# Editing a minibinder against human cell adhesion molecule 2

The target is the Ig-like C2-type domain of human cell adhesion molecule 2.

Target sequence: PSVKIIPSTPFPQEGQPLILTCESKGKPLPEPVLWTKDGGELPDPDRMVVSGRELNILFLNKTDNGTYRCEATNTIGQSSAEYVLI

Starting binder sequence: LLSKRLLRKLVRRALARLRDVGLDPEKAVFERIEFKGNVDIYEVYDVEYTVDGVEYDAVIWADPKNLIATVYLFIGGITYQIRLTYSASEN

The predicted pose of the binder on its target:
């Protein structure tokens, strides 16, 4: 199934929370999904918390700009989506 | 609430901003437009459309006070974010 990333606000701001949600149009995704930033592990695990299909960034830093990717795998294959935070 | 006519225009305008993806905004055929509710100050809408028989989604977050619509387009696994302004007369 195809996946997409929807942010919790159209205007992310430094110091404010941001939630990125990994959604699909079909069947529910397995939880948790895999989240990466710029092709690697998420920084700061105390501040960037994965819960189910969500990546919860408790407060935004300037260094959080980059490409976030969610990846879901089921018995049929893998799907991924990307979102660029600026 | 925004009219379906305006919501379709916003998606077409957003598609026109994406030169890289090669989707002709005038070929978009809109299949479903649904108001999903309010989040904070925003009205949120789901839009389903096809271009040349291929299905796509958009999500629109409209700020009715400031007349700004943020259009998310999901194409090729990438979430594109396009910010547009609109006028009350377009609604």
């Amino acid at each position: 199934p195809s996946v997409k990333i929807i942010p919790s606000t159209p205007f992310p701001q430094e110091g404010q929370p941001l939630i990125l949600t990994c959604e699909s149009k079909g069947k529910p995704l397995p939880e948790p999904v895999l989240w990466t930033k710029d092709g690697g592990e998420l920084p700061d695990p105390d501040r960037m918390v994965v819960s189910g299909r969500e990546l919860n960034i408790l407060f935004l830093n300037k260094t959080d700009n980059g490409t976030y990717r969610c990846e879901a795998t089921n018995t049929i294959g893998q799907s991924s989506a990307e979102y660029v935070l600026i | 609430l925004l009219s379906k006519r305006l919501l379709r225009k916003l998606v077409r305008r957003a598609l026109a901003r994406l030169r890289d993806v090669g989707l002709d905004p005038e070929k978009a055929v809109f299949e479903r437009i649904e108001f999903k509710g309010n989040v904070d100050i925003y009205e949120v809408y789901d839009v389903e459309y096809t271009v040349d028989g291929v299905e796509y989604d958009a999500v629109i977050w409209a700020d009715p006070k400031n007349l700004i619509a943020t259009v998310y387009l999901f194409i090729g696994g990438i979430t594109y974010q396009i910010r547009l302004t609109y006028s009350a007369s377009e609604n």

All structures and binding effects here are predictions from computer-generated interfaces, not measurements.

## 1. Candidate E48Q, T70F, R83W

Together, the binder edits E48Q, T70F and R83W are predicted to be detrimental to binding relative to the starting design, which is the reference until a candidate improves on it. Binder T70 rests on target P10, binder R83 hydrogen-bonds to that proline's backbone and lies against target F11, and binder E48 grazes target K25. The candidate cannot be docked reliably, perhaps because two new rings crowd the proline.

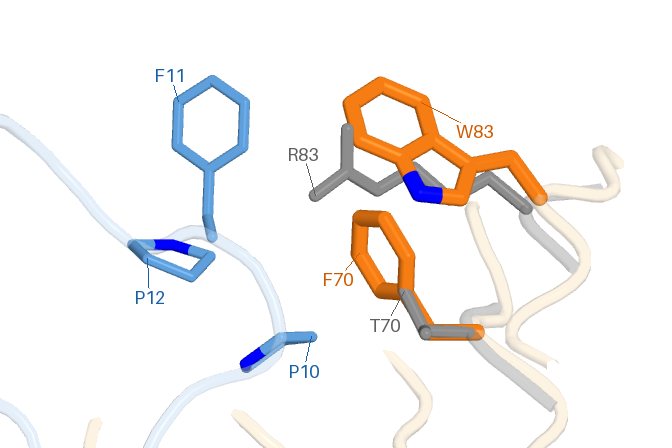
R83W and T70F are shown with old side chains in gray, new ones in orange, and target P10, F11 and P12 in blue. Throughout, dashed lines are the polar contacts of just the one model drawn; the text counts only contacts that most of the models share.

## 2. Candidate Y72A, I78A

The variant with Y72A and I78A is expected to bind the target worse. On strand 4, binder Y72 covers target P7 and P10, whereas alanine holds no lasting contact. Position 78 skims target E82 either way. Binder T79 and R83 also lose hydrogen bonds to the target backbone, suggesting that the ring helps seat the neighboring strand.

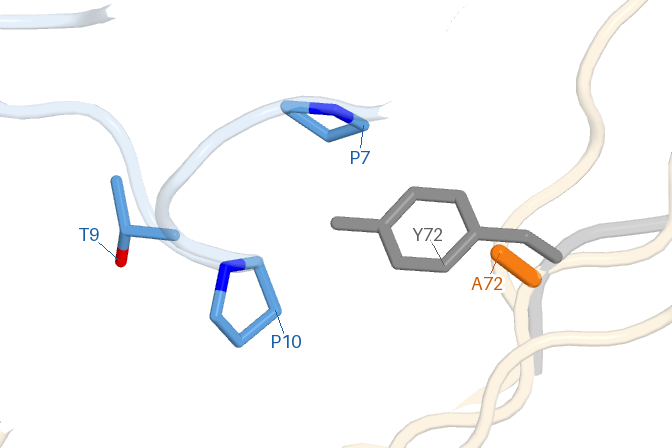
Y72A is shown with target P7, T9 and P10.

## 3. Candidate Y72F

The predicted effect of Y72F is that binding gets neither stronger nor weaker. Phenylalanine covers target P7 and P10 as tyrosine does. Aromatic faces stack well against prolines, and the hydroxyl appears dispensable. The reference keeps Y72.

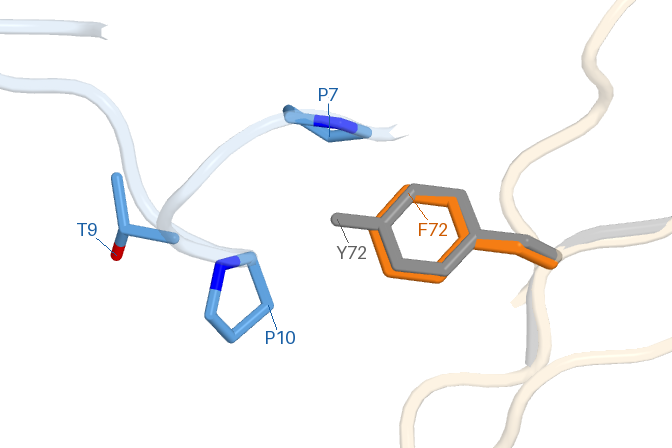
Y72F appears beside target P7, T9 and P10.

## 4. Candidate G77E, R83Q

Combining G77E and R83Q is predicted to harm binding. The new loop glutamate keeps glycine's backbone hydrogen bond with target E82, and adds a salt bridge to target R69 and a hydrogen bond to target S80. Binder Q83 still meets target F11, but the bond to target P10 disappears, as does the one from binder T79 to target I5. These losses may outweigh the gains.

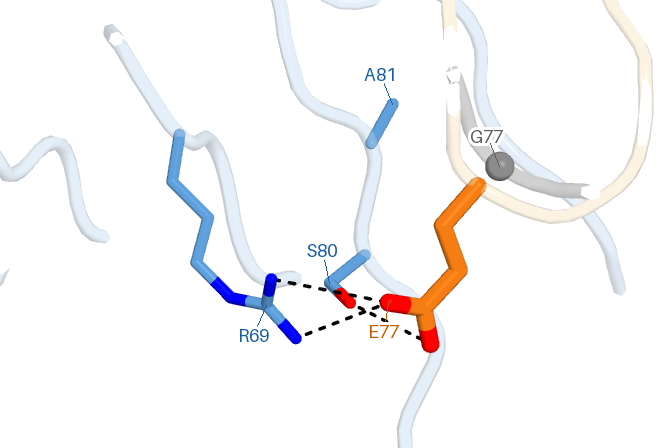
G77E is drawn with target R69, S80 and A81.

## 5. Candidate Y42Q, D57T, I78L

The variant carrying Y42Q, D57T and I78L binds far worse, according to the prediction. The edits remove a strand 2 ring that lies on target P10 and F11, and a strand 3 charge that pairs with target K4 and K25. Either loss could matter, but no dependable complex emerges to show which.

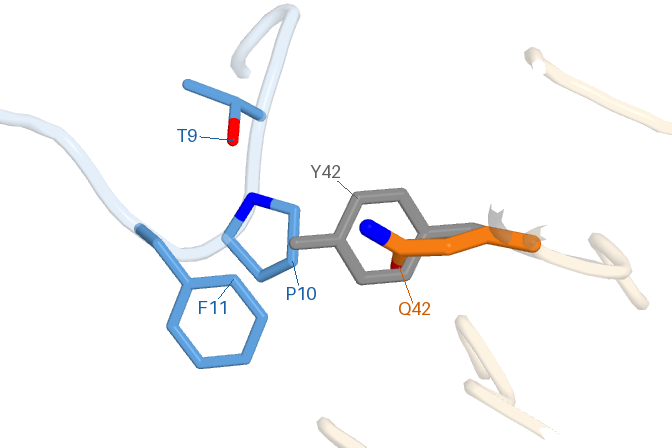
Y42Q is shown with target T9, P10 and F11.

## 6. Candidate W61F

The computed effect of W61F is that binding gets stronger. On strand 3, tryptophan contacts target S8 and P10, while phenylalanine contacts target I6 and P10. The smaller ring may fit this stretch more comfortably, even though binder F74 loses target I6 and binder T79 loses its hydrogen bond to target I5. W61F is carried into the new reference.

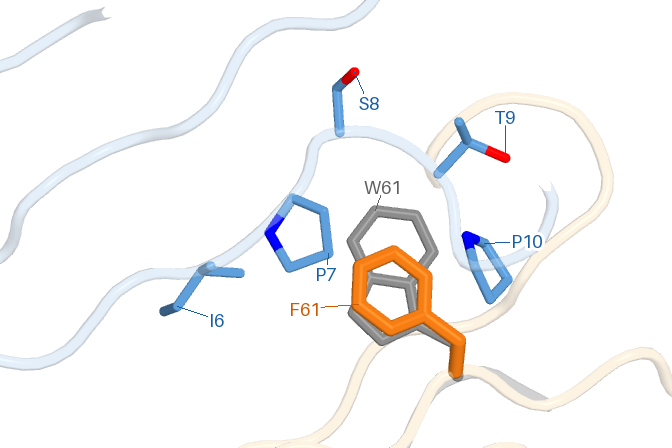
W61F appears alongside target I6, P7, S8, T9 and P10.

## 7. Candidate Y56D, Y72N

Relative to the reference, Y56D with Y72N is expected to be detrimental to binding. Binder position 56 has no stable target partner in either form. At 72, asparagine only brushes target P7, where tyrosine covers both P7 and P10. Nearby contacts shift too, but the result fits a need for a ring over these prolines.

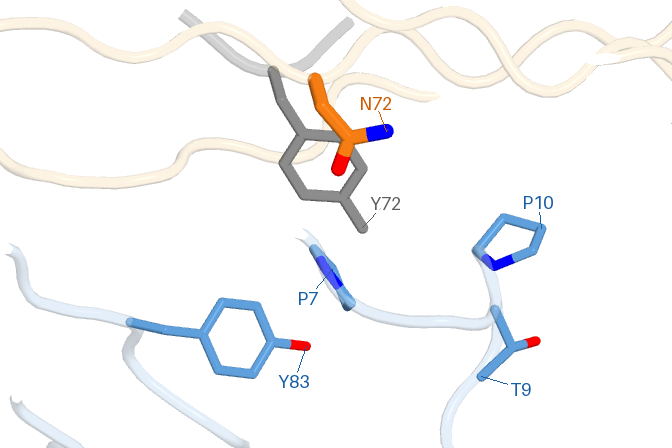
Y72N is drawn with target P7, T9, P10 and Y83.

## 8. Candidate R19K

The R19K variant is predicted to bind about equally well. This binder loop position keeps its positive charge, and neither side chain consistently reaches the target. The edit is not retained.

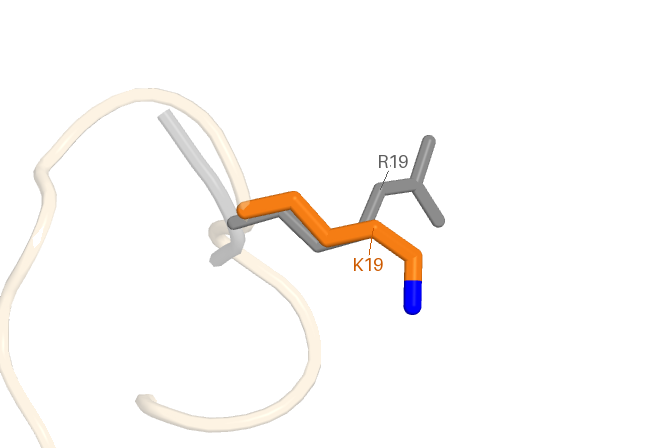
R19K is shown with no target residue near enough to draw.

## 9. Candidate Y42N, F74L

The expected effect of Y42N with F74L is much weaker binding. In the reference, binder Y42 lies against target P10 and F11, and binder F74 against target K4. The candidate has no reliable bound arrangement. Removing two aromatic rings plausibly costs too much packing surface, though their shares cannot be separated.

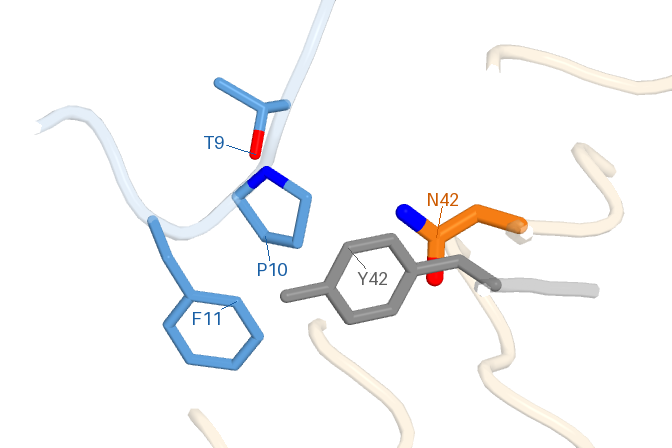
Y42N appears with target T9, P10 and F11.

## 10. Candidate Y42L, Y72W, G77S

Y42L, Y72W and G77S are together predicted to be highly detrimental to binding, and the new contacts cannot be assigned. Both binder tyrosines that touch target P10 change shape, one shrinking and one growing. Serine may also restrict the loop where binder G77 bonds to the backbone of target E82.

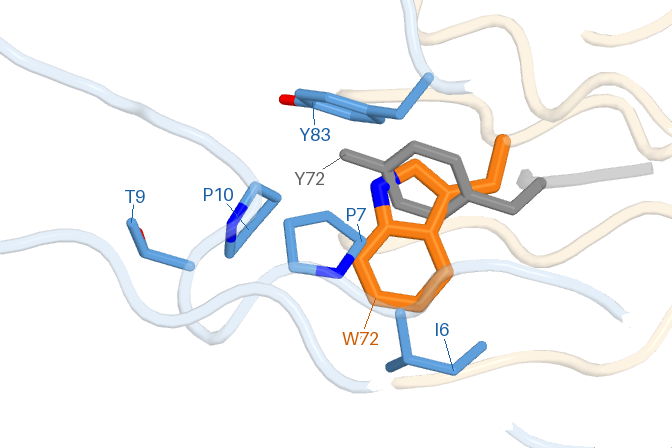
Y72W is shown among target I6, P7, T9, P10 and Y83.

## 11. Candidate Y42I, D57N

The variant with Y42I and D57N is computed to bind far worse, and its placement on the target is uncertain. Isoleucine is hydrophobic but lacks the flat face that tyrosine offers target P10 and F11. Asparagine resembles aspartate in size but cannot form its salt bridge to target K4. Either difference could be responsible.

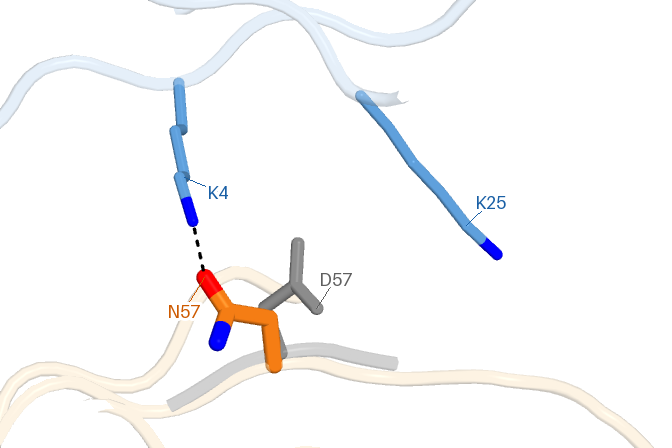
D57N is drawn with target K4 and K25.

## 12. Candidate L15I

L15I leaves predicted binding essentially unchanged. The edit exchanges similar hydrophobic side chains in binder helix 1, neither in sustained contact with the target. The reference keeps L15.

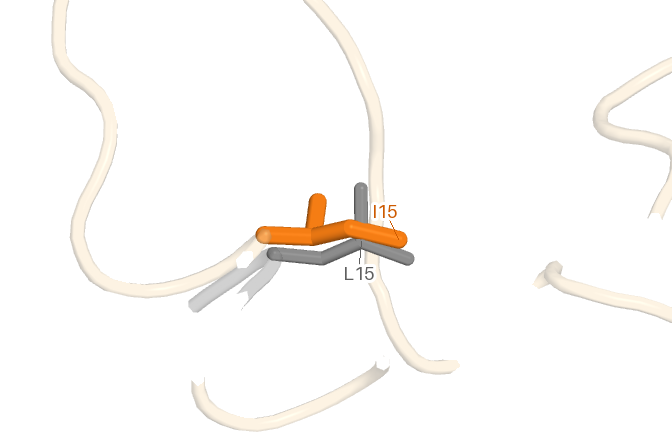
L15I appears without target residues, as none lies close enough.

## 13. Candidate Y72F, Y80H

Pairing Y72F with Y80H is predicted to benefit binding. Binder F72 preserves the packing on target P7 and P10, while position 80 on strand 5 has no persistent contact before or after. Binder F61 moves from target I6 to S8, binder F74 regains target I6, and binder T79 switches a hydrogen bond from target E82 to I5.

Y72F alone is neutral in the starting design, so the gain may involve Y80H or the presence of F61. Both edits enter the reference.

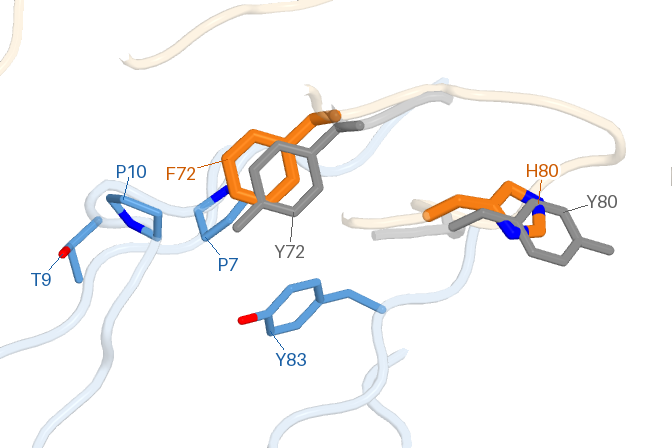
Y72F and Y80H are shown with target P7, T9, P10 and Y83.

## 14. Candidate V39A

The V39A variant is expected to bind about as well as the reference. Either side chain on strand 1 only grazes target S8. Binder T79 recovers a hydrogen bond to target E82 without evident benefit, and the reference stands.

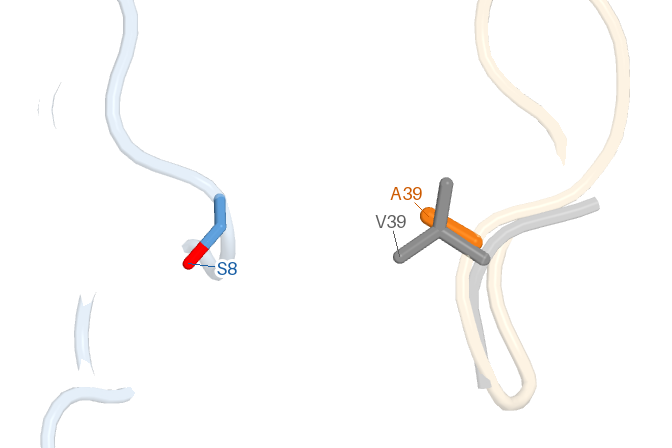
V39A is drawn beside target S8.

## 15. Candidate Y42A, G77I, R83W

The modelled effect of Y42A, G77I and R83W is that binding gets much weaker. Binder Y42 and R83 both engage target P10 and F11, so this patch has two partners altered at once. Branched isoleucine may also strain the loop bonded to target E82. No trustworthy complex is available to check either explanation.

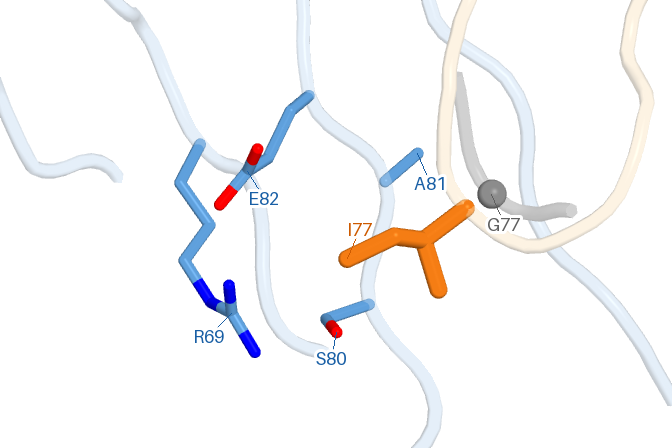
G77I appears with target R69, S80, A81 and E82.

## 16. Candidate A28V, V39A, Q81P

A28V, V39A and Q81P are jointly predicted to be beneficial for binding. Binder loop position 28 has no regular contact either way, and position 39 loses its faint touch on target S8. On strand 5, proline gives up glutamine's hydrogen bond to the backbone of target P10, and binder R83 loses its own.

The contacts do not explain the gain. Since V39A alone is neutral, A28V, Q81P or the combination presumably matters. All three are carried forward.

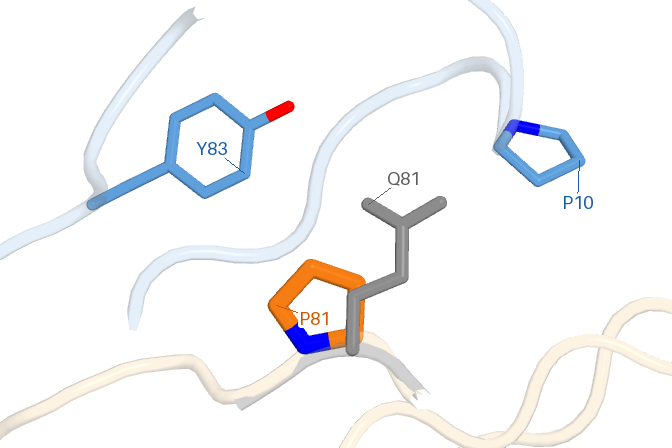
Q81P is shown with target P10 and Y83.

## 17. Candidate D57A, T79S

The variant bearing D57A and T79S is predicted to bind worse. Alanine still touches target K4 but forms no salt bridge. Serine keeps the backbone pairing with target E82, yet loses threonine's hydrogen bond to target I5 and its packing on target Y83. Binder F61 and F74 each shed a contact too. The missing charge and methyl group may both contribute.

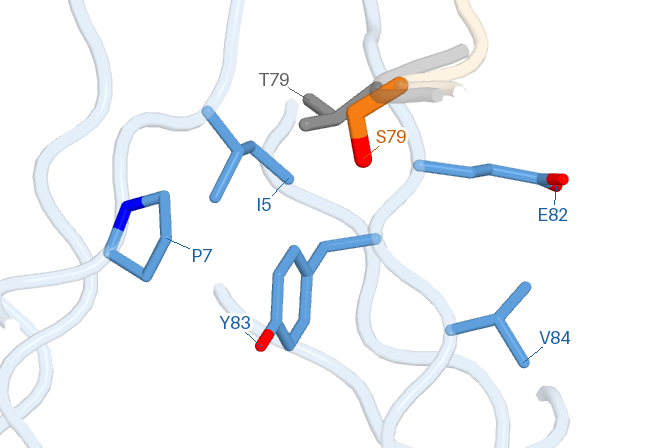
T79S is drawn with target I5, P7, E82, Y83 and V84.

## 18. Candidate N38D, F61W

The computed effect of N38D with F61W is far weaker binding. Tryptophan keeps target S8 and P10 and adds T9, while binder R83 regains its bond to target P10, so lost contacts are not the explanation. The result agrees with the preference for phenylalanine in candidate 6, although the new charge at binder position 38 could matter without a direct contact.

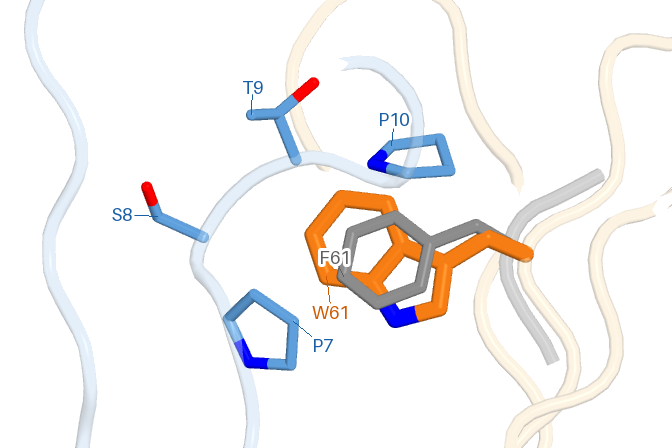
F61W appears beside target P7, S8, T9 and P10.

## 19. Candidate D57Y, F61L, R83E

Relative to the reference, D57Y, F61L and R83E are expected to be strongly detrimental to binding. They remove the charge paired with target K4 and the ring on target S8 and P10, and reverse the charge beside target F11. With no credible bound structure, the loss cannot be traced to one edit.

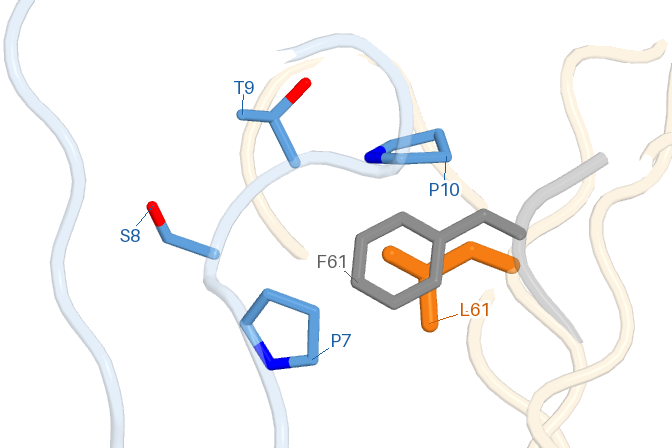
F61L is shown with target P7, S8, T9 and P10.

## What the target wants from a binder

Candidate 16 is the best design overall, with predicted binding far better than at the start. It carries A28V, V39A, W61F, Y72F, Y80H and Q81P, and its interface is modelled with confidence.

Final binder sequence: LLSKRLLRKLVRRALARLRDVGLDPEKVVFERIEFKGNADIYEVYDVEYTVDGVEYDAVIFADPKNLIATVFLFIGGITHPIRLTYSASEN

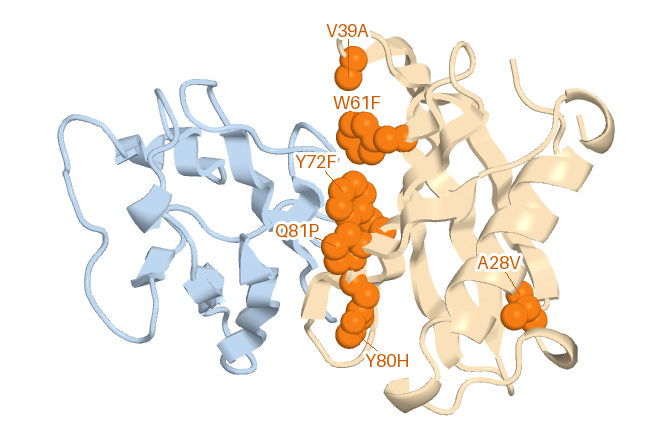
The whole final complex shows the target in pale blue, the binder in pale orange, and side chains that differ from the start as orange spheres.

The predictions favor an aromatic binder surface around the target's loop near P10. Binder Y42, F61, T70 and F72 all meet that proline, with F72 extending to target P7 and Y42 joining binder R83 on target F11. Single edits indicate that position 61 prefers phenylalanine to tryptophan and that position 72 accepts phenylalanine or tyrosine.

Along the target's strands, the favored design pairs acidic binder D57 and E48 with target K4 and K25, respectively, and lays binder F74 across target K4 and I6. Binder G77 and T79 bond to the backbone of target E82, and the threonine also engages target I5 and Y83.

The predictions disfavor removing the rings at binder positions 42, 72 and 74, neutralizing D57, or replacing G77, T79 or R83, although all of this evidence comes from combined edits. They favor preserving this core over simply adding bulk or contacts.